# Designing a minibinder for a 4-vinyl reductase domain protein

The target is the 4-vinyl reductase 4VR domain-containing protein from Fermentibacteria bacterium.

Target sequence: MNLKQLAEEYYSSFTERKVWKMLKYVQCPDWLEPLCKSAEELIVPQFEKRRWNPERGAVLLSGERYIMYRSEAVAVALREQLSQVMGQGAGIVMYQFGKACGRSDAKYYFNKLQVDDSELKHAMGTVACAMNGFAVVEVLPESKPVLNNDYLMVYQHHNSYEAESNLDKGNKSDQAICFMNAGYSAGWCSEASGMNLEAKEITCRATGDSQCRFVLAPPNRIHKRVEEIRKIYPRN

Starting binder: DLYMLRLLLGYVIERVDTNDPEIAALIAEAKRLIRATFYEKDEGEKARLRAQLLDVIEEIMAAGGVSEQDAVEQMKREI

Co-folded model of the target and the binder:
């Protein structure tokens, strides 16, 4: 069998996959909605081919070695141990680790799947977040991931493992605590845009808010953007 | 509609000298065809563009010394 025959078999026998609709909560930006199906078709198959091989002590997702931790171990236990070592710096370390993970994952999938379109790259990040079990991402209409200093993403996480794990332990916080998720988004979107970006969780379920909401922008704009978005979406 | 061909291109790019100007030009053409196919709405034209894209990828493989049999085996694992 040659590549032409394999491609003919693949595309002639293709059965449509029912794709998620991640936009059911809020009117999404015009650029995102048409890309959702394409992003799901690229990312979801990467997670569907799981192989568990206990004889080698390995879990593989489409050939990549993965490891599994309980969400509580990362969101609660790790943060508590880091806090004992470095106090308030624990959140900074977790954010930076999440950022490294998001950038690494984005670079991996963009190269493997040869994706160059920045908007498709961003849409792939929302699917990767859900497939890794971090949260369901809802991108809000104010988002405009332009490739300049006016860049803005505004989004919410539903069922954030960081918020939910802390709430399940009874850990009510006076500060937003979804550090790893914020970092992951910043890393992924920095890779997707070719710019350095920062994310800030401006409401958090762990502090008693009704949702986990984030702003993502260049570092020199992030504080002003947070103020603008808080006027549009007042804390309740 | 581009999943296999995107994976194939990614596989091939990792195994060729992307500094070779002829290979770089072929890679640029493959990426142009990916974009053209992605935005094409007509299914018949999409199929034609996919065929052109595969032809370009095979040219990259020939220029870069990438085994077709190895690529077929890799694609069977991925799809």

All structures and shifts in binding described here come from computation, not from experiment.

Design 1. Problem: Binder L8 rests against target L3, and binder D55 forms a salt bridge with target K4. What do L8F and D55N do together? Solution: Predicted affinity decreases, so the starting binder remains the baseline. F8 still meets target L3, but neutral N55 only grazes K4, and hydrogen bonds to target Y11 and D117 disappear elsewhere. Losing the charge pair is a plausible cause, though the changes are not separated.

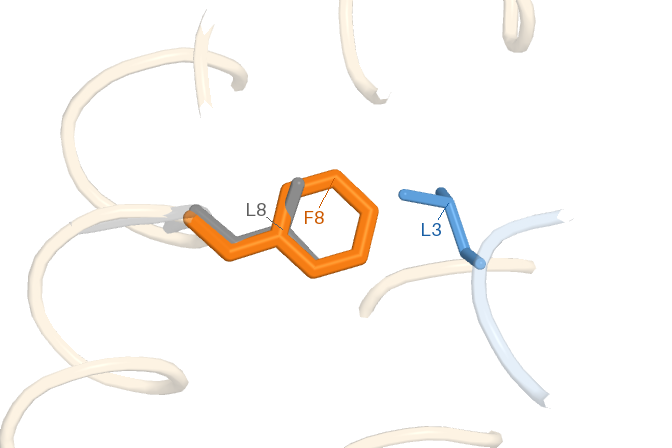
L8F beside target L3, with the old side chain in gray, the new one in orange and the target in blue. Here and below, any dashes link polar atoms that lie close in one sampled model; the description keeps to bonds found in a majority of the models.

Design 2. Problem: Binder L5 lies against target Y11, while binder K31 pairs with target D116. How do L5Q and K31D affect binding? Solution: Predicted affinity decreases sharply, and the baseline stays. The binder cannot be placed reliably, so its new contacts are unknown. An aspartate facing D116 would turn attraction into repulsion, and glutamine offers Y11 a less hydrophobic partner.

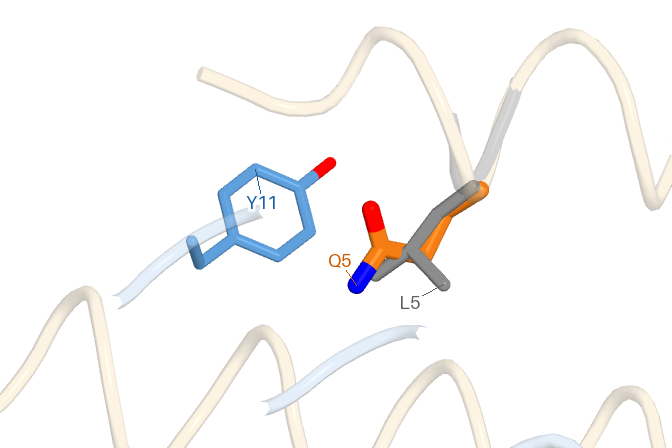
L5Q near target Y11, with the variant overlaid on the earlier design's pose.

Design 3. Problem: Binder L7 sits against target K112 and L113, and binder K31 bridges to target D116. What follows from L7E with K31E? Solution: The pair brings a large decrease in predicted affinity and is dropped. No dependable binding arrangement emerges. Glutamate at 31 could repel D116, while glutamate at 7 would bring charge against a leucine, a cost that nearby K112 may not repay.

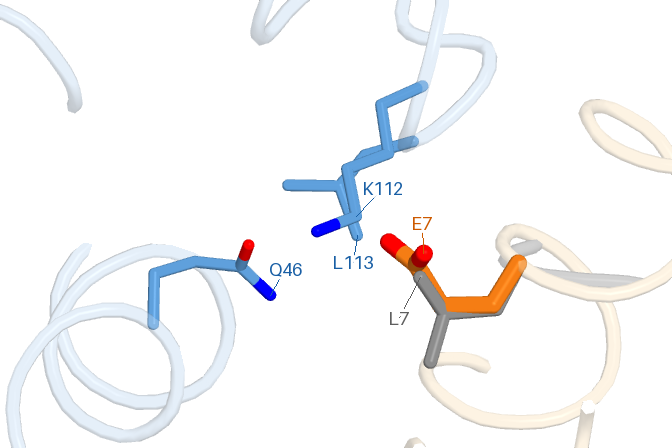
L7E superimposed on the earlier design's pose, with target Q46, K112 and L113.

Design 4. Problem: Binder M4, in the first helix, touches target L6, A7, Y10 and Y11 and makes a backbone hydrogen bond with Y11. What does M4F do? Solution: Predicted affinity increases, and this design becomes the baseline. F4 keeps the same neighbors, although the backbone bond goes. Binder D1 gains a hydrogen bond to target Y10, and binder L5 loosens from Y11. A rigid aromatic ring probably fills this tyrosine-lined patch better than flexible methionine.

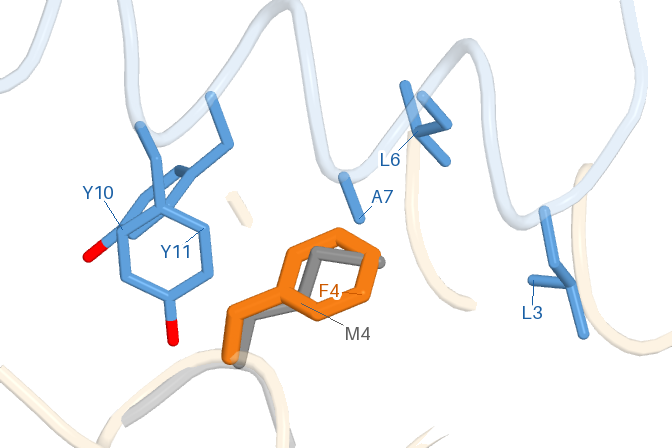
M4F among target L3, L6, A7, Y10 and Y11.

Design 5. Problem: Binder L5 now only brushes target Y11. Binder R6 leans on target L113 and hydrogen-bonds to the backbone of Q114. What is the effect of L5Y with R6K? Solution: The baseline stands, because predicted affinity decreases steeply. The modelled placement is too uncertain to give contacts. Lysine keeps the charge but lacks arginine's reach and broad hydrogen-bonding group, and tyrosine adds bulk at 5. Either could be responsible.

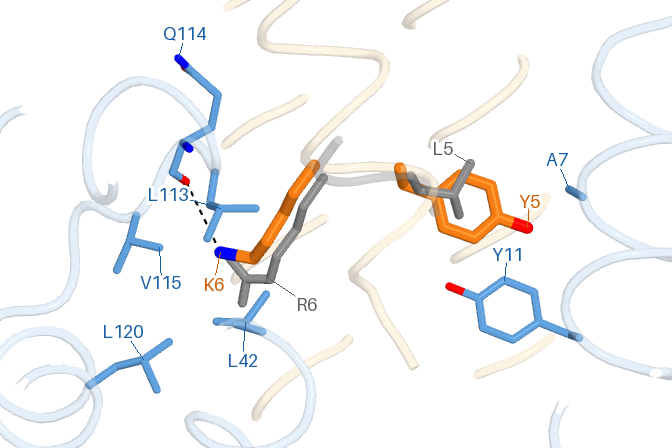
R6K and L5Y, with target residues including Y11, L42, L113 and Q114.

Design 6. Problem: Binder K31 forms its salt bridge with target D116, and binder L54, in the third helix, contacts target K4. How does a design with K31A and L54Q fare? Solution: Its predicted affinity decreases greatly, and it is set aside. A31 has no lasting contact. Q54 still meets K4 and adds a hydrogen bond to the backbone of target L3, while binder R35 pairs with D116 and binder Y3 reaches target Y10. These gains apparently cannot offset losing the lysine, the hydrophobic leucine, or both.

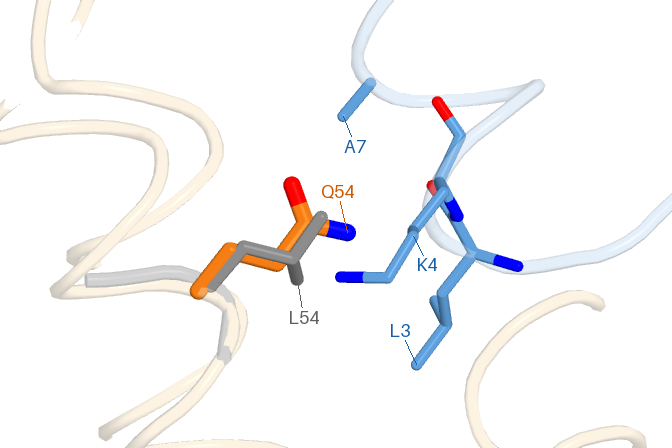
L54Q with target L3, K4 and A7.

Design 7. Problem: Neither binder A36, in the second helix, nor binder A62, in the third, is in sustained contact with the target. What happens with A36I and A62E? Solution: Predicted affinity is essentially unchanged, and the baseline is kept. The new side chains do not engage the target either, which probably explains why added bulk and charge matter so little here.

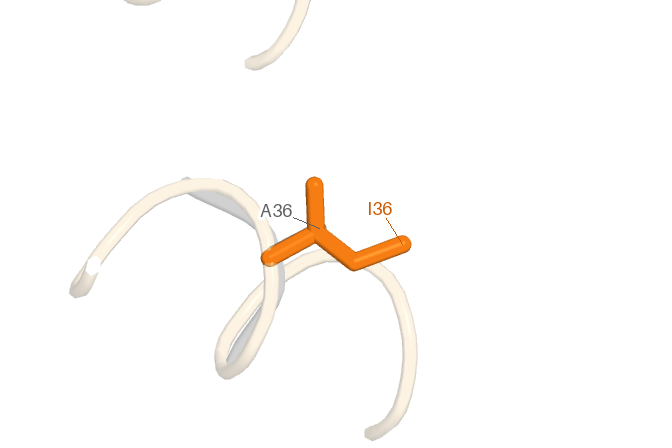
A36I, with no target residue near enough to be drawn.

Design 8. Problem: Binder L7 nestles against target K112 and L113. What does its isomer do in L7I? Solution: Predicted affinity holds about level, so L7 stays. Isoleucine touches the same residues, suggesting that a branched hydrocarbon of this size suits the site wherever the branch falls.

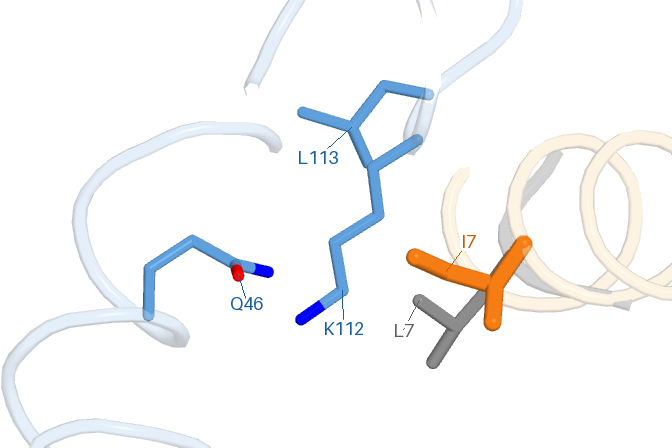
L7I beside target Q46, K112 and L113.

Design 9. Problem: Binder L2, just ahead of the first helix, makes only glancing contact with target Y11. How does L2F affect binding? Solution: A decrease in predicted affinity leaves the baseline in place. F2 engages Y11 no more closely, and binder D1 loses its hydrogen bond to target Y10. The larger ring may disturb the binder's N-terminus without gaining useful packing.

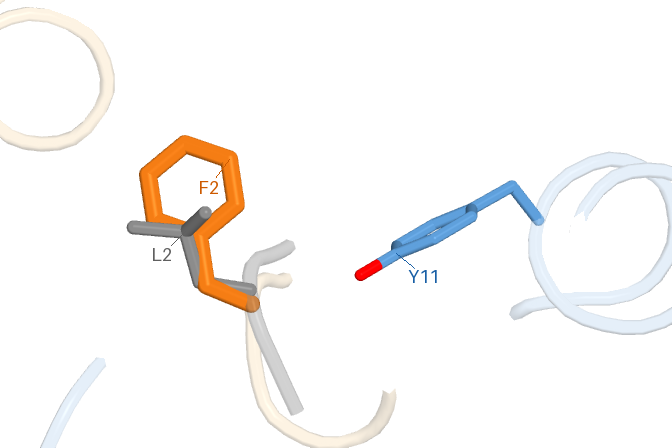
L2F next to target Y11.

Design 10. Problem: Binder L7 contacts target K112 and L113, and binder G10 lies at the fringe of target N111, K112 and Q114. What comes of L7D with G10S? Solution: Predicted affinity decreases heavily, and neither change is kept. The complex has no trustworthy modelled arrangement. As in design 3, an acid replaces a hydrophobic contact with L113, which may be costly. Serine could also crowd the space that glycine leaves open.

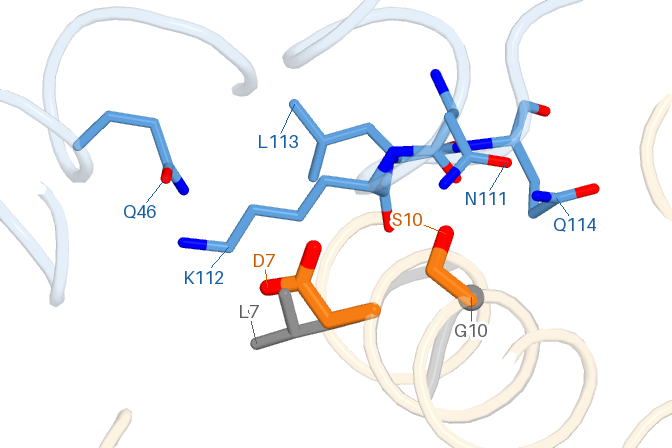
L7D and G10S placed on the earlier design's pose, with target N111, K112, L113 and Q114.

Design 11. Problem: Binder D1 hydrogen-bonds to target Y10, makes a backbone hydrogen bond with Y11 and lies near the like charge of target E41. Binder L5 skims Y11. What do D1N and P5 in place of L5 (L5P) do? Solution: Predicted affinity increases, and both changes enter the baseline. N1 keeps the Y11 bond and settles against target F14 and E41, though the Y10 bond is absent here and binder F38 leaves target L120. P5 hardly meets Y11. Removing the repulsion from E41 is a likely benefit, and proline is often tolerated near the start of a helix, but the two effects cannot be separated.

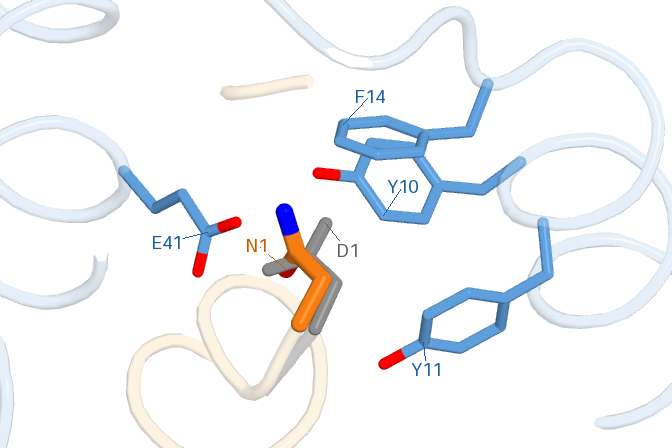
D1N among target Y10, Y11, F14 and E41.

Design 12. Problem: Binder F4 fills the patch of target L6, A7, Y10 and Y11. Binder R6 touches target L42 and L113 and bonds to the Q114 backbone. What is the result of F4W with R6H? Solution: There is a large decrease in predicted affinity, and the baseline is retained. No reliable placement is found. Tryptophan may be too bulky for the patch, and histidine may be too short to reach Q114.

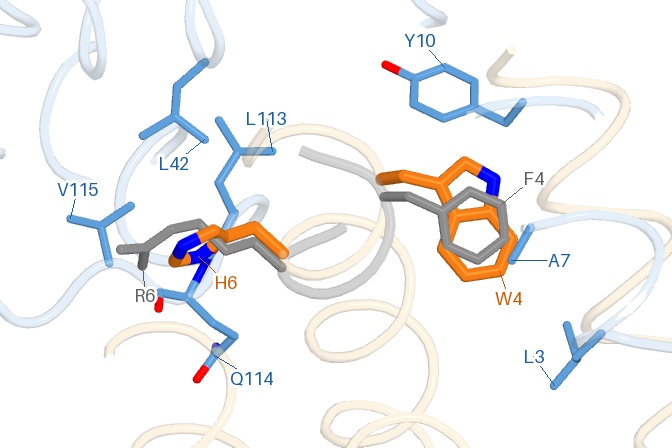
R6H and F4W, with target residues including A7, Y10, L42, L113 and Q114.

Design 13. Problem: Binder Y3 lies on target L42, P45 and L113 and hydrogen-bonds to Q46, while binder R50 rests on target Y11. How do Y3F and R50Q compare with the baseline? Solution: Predicted affinity decreases, so both are discarded. F3 preserves the packing but has no hydroxyl for Q46, and Q50 trades packing against Y11 for a hydrogen bond. The missing hydroxyl, the shorter side chain at 50, or both may account for the decline.

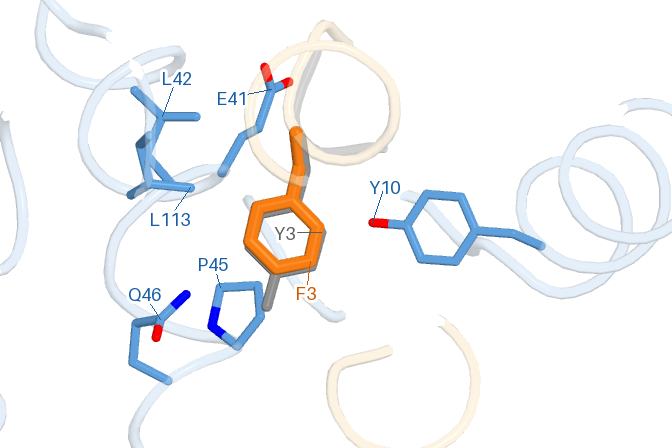
Y3F with target L42, P45, Q46 and L113 among its surroundings.

Design 14. Problem: Binder L54 touches target K4. What does L54W do on its own? Solution: Predicted affinity decreases markedly, and leucine stays. W54 spreads across target L3, K4 and A7, and hydrogen bonds to target Y11 and D117 appear elsewhere. However, binder K31 and D55 lose their salt bridges, and binder R50 leaves Y11. The large ring probably shifts how the binder sits, disrupting more than it adds.

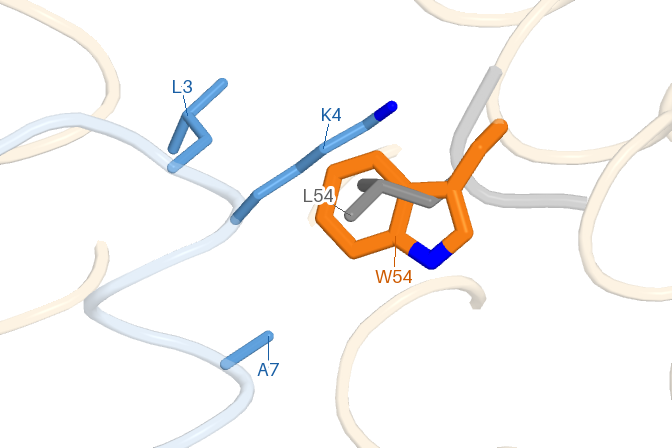
L54W beside target L3, K4 and A7.

Design 15. Problem: Binder A25, in the second helix, has no regular target contact. Binder E58, in the third, lies against target K4 but forms no salt bridge in this baseline. What do A25E and E58L do? Solution: Predicted affinity increases, making this the new baseline. E25 stays clear of the target, while L58 contacts both target L3 and K4. Leucine plausibly suits L3 and the hydrocarbon stem of K4, although a contribution from E25 cannot be excluded.

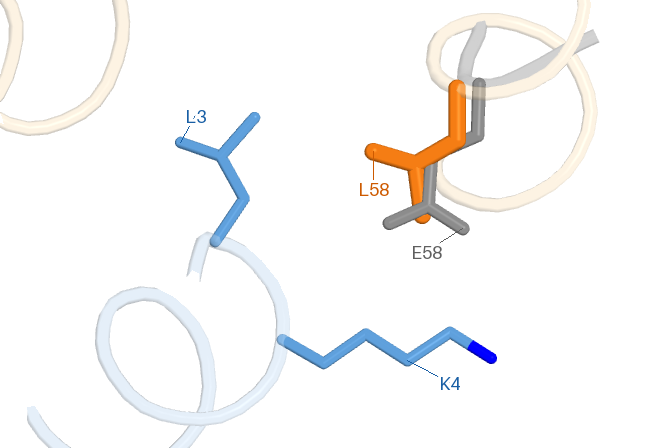
E58L with target L3 and K4.

Design 16. Problem: In this baseline, binder N1 hydrogen-bonds with target Y10 and Y11 and rests against Y11, F14 and E41. Binder P5 scarcely reaches Y11. What happens when N1D and P5L restore the starting residues? Solution: With the reversal, predicted affinity decreases, so N1 and P5 remain. L5 regains contact with Y11, and binder F38 meets target S38 and L120. But D1 keeps only the backbone bond and again faces the negative charge of E41, and binder E78 loses a hydrogen bond to target S62. This agrees with design 11 and supports the N1 and P5 pair, without isolating either.

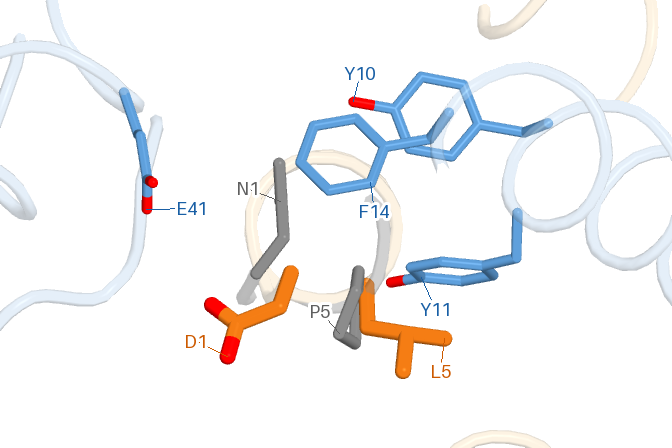
N1D and P5L, with target Y10, Y11, F14 and E41.

Design 17. Problem: Binder F4 sits among target L6, A7, Y10 and Y11. What is the effect of F4W alone? Solution: Predicted affinity decreases by a wide margin, and F4 is kept. W4 retains those neighbors and adds target L3, but binder N1 loses its packing against target Y11 and E41, and binder I79 leaves target L6. The patch appears to fit phenylalanine, with tryptophan displacing nearby contacts. This change alone might explain the decrease in design 12.

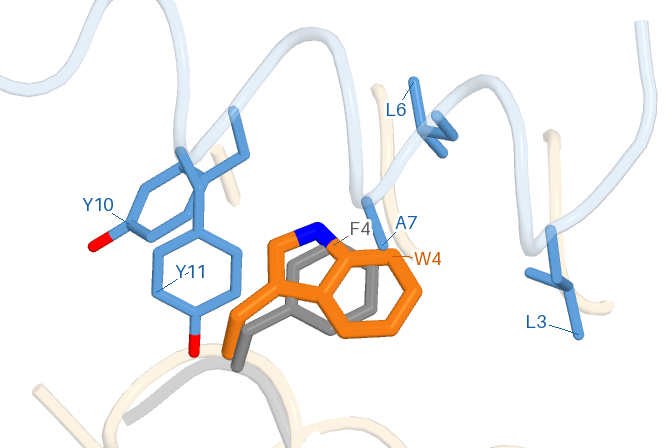
F4W among target L3, L6, A7, Y10 and Y11.

Design 18. Problem: Binder L7 lies against target K112 and L113, and binder M61 against target L3. How do L7M and M61F perform together? Solution: The baseline is kept, as predicted affinity decreases. Both new residues touch the same partners as before, so the contacts do not explain the result.

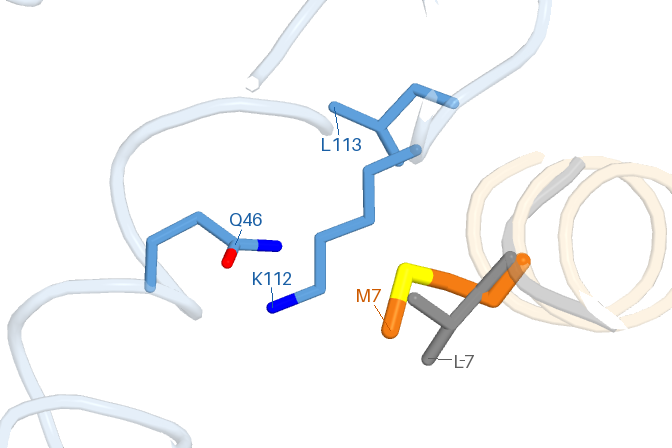
L7M beside target Q46, K112 and L113.

The best binder overall is design 15, which carries D1N, M4F, L5P, A25E and E58L. Its predicted affinity is far higher than that of the starting binder, and its interface is modelled with confidence.

Final binder: NLYFPRLLLGYVIERVDTNDPEIAELIAEAKRLIRATFYEKDEGEKARLRAQLLDVILEIMAAGGVSEQDAVEQMKREI

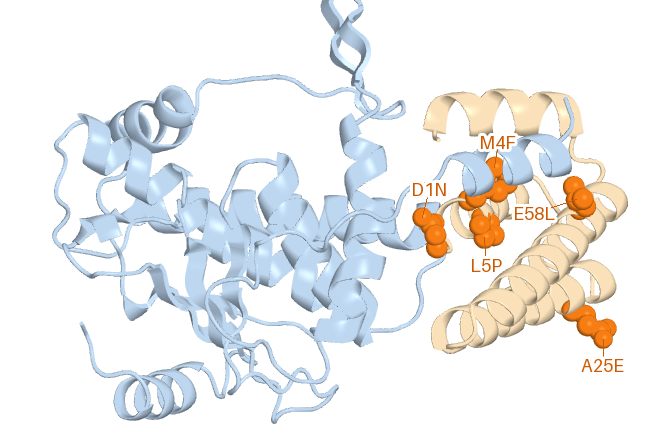
The whole final complex, with the target in pale blue, the binder in pale orange and the side chains that differ from the start as orange spheres.

What does this target want from a binder? The predictions favor hydrophobic side chains of well-matched size along the target's first helix. Phenylalanine at binder position 4 suits target L6, A7, Y10 and Y11, the only gain traced to a single change. Binder L8, L54, L58 and M61 gather around target L3 and K4, while binder E68, A71, V72, K76 and I79, which are never varied, extend the contact over target N2, L3, L6 and Y10. Near target E41, neutral asparagine at binder position 1 is favored together with proline at 5.

On the neighboring surface, the predictions favor leucine or isoleucine at binder position 7, against target K112 and L113. They also support keeping binder Y3 for target Q46, R6 for the Q114 backbone, R50 for Y11, K31 for D116 and D55 for K4, although each of these is changed only alongside another residue.

The predictions argue against tryptophan at binder position 4 or 54 and phenylalanine at 2. With less certainty, they disfavor acids at 1, 7 or 31 and glutamine at 54. A larger side chain that touches more of this target can still lower predicted affinity, so judge each change by the contacts it displaces as well as those it makes.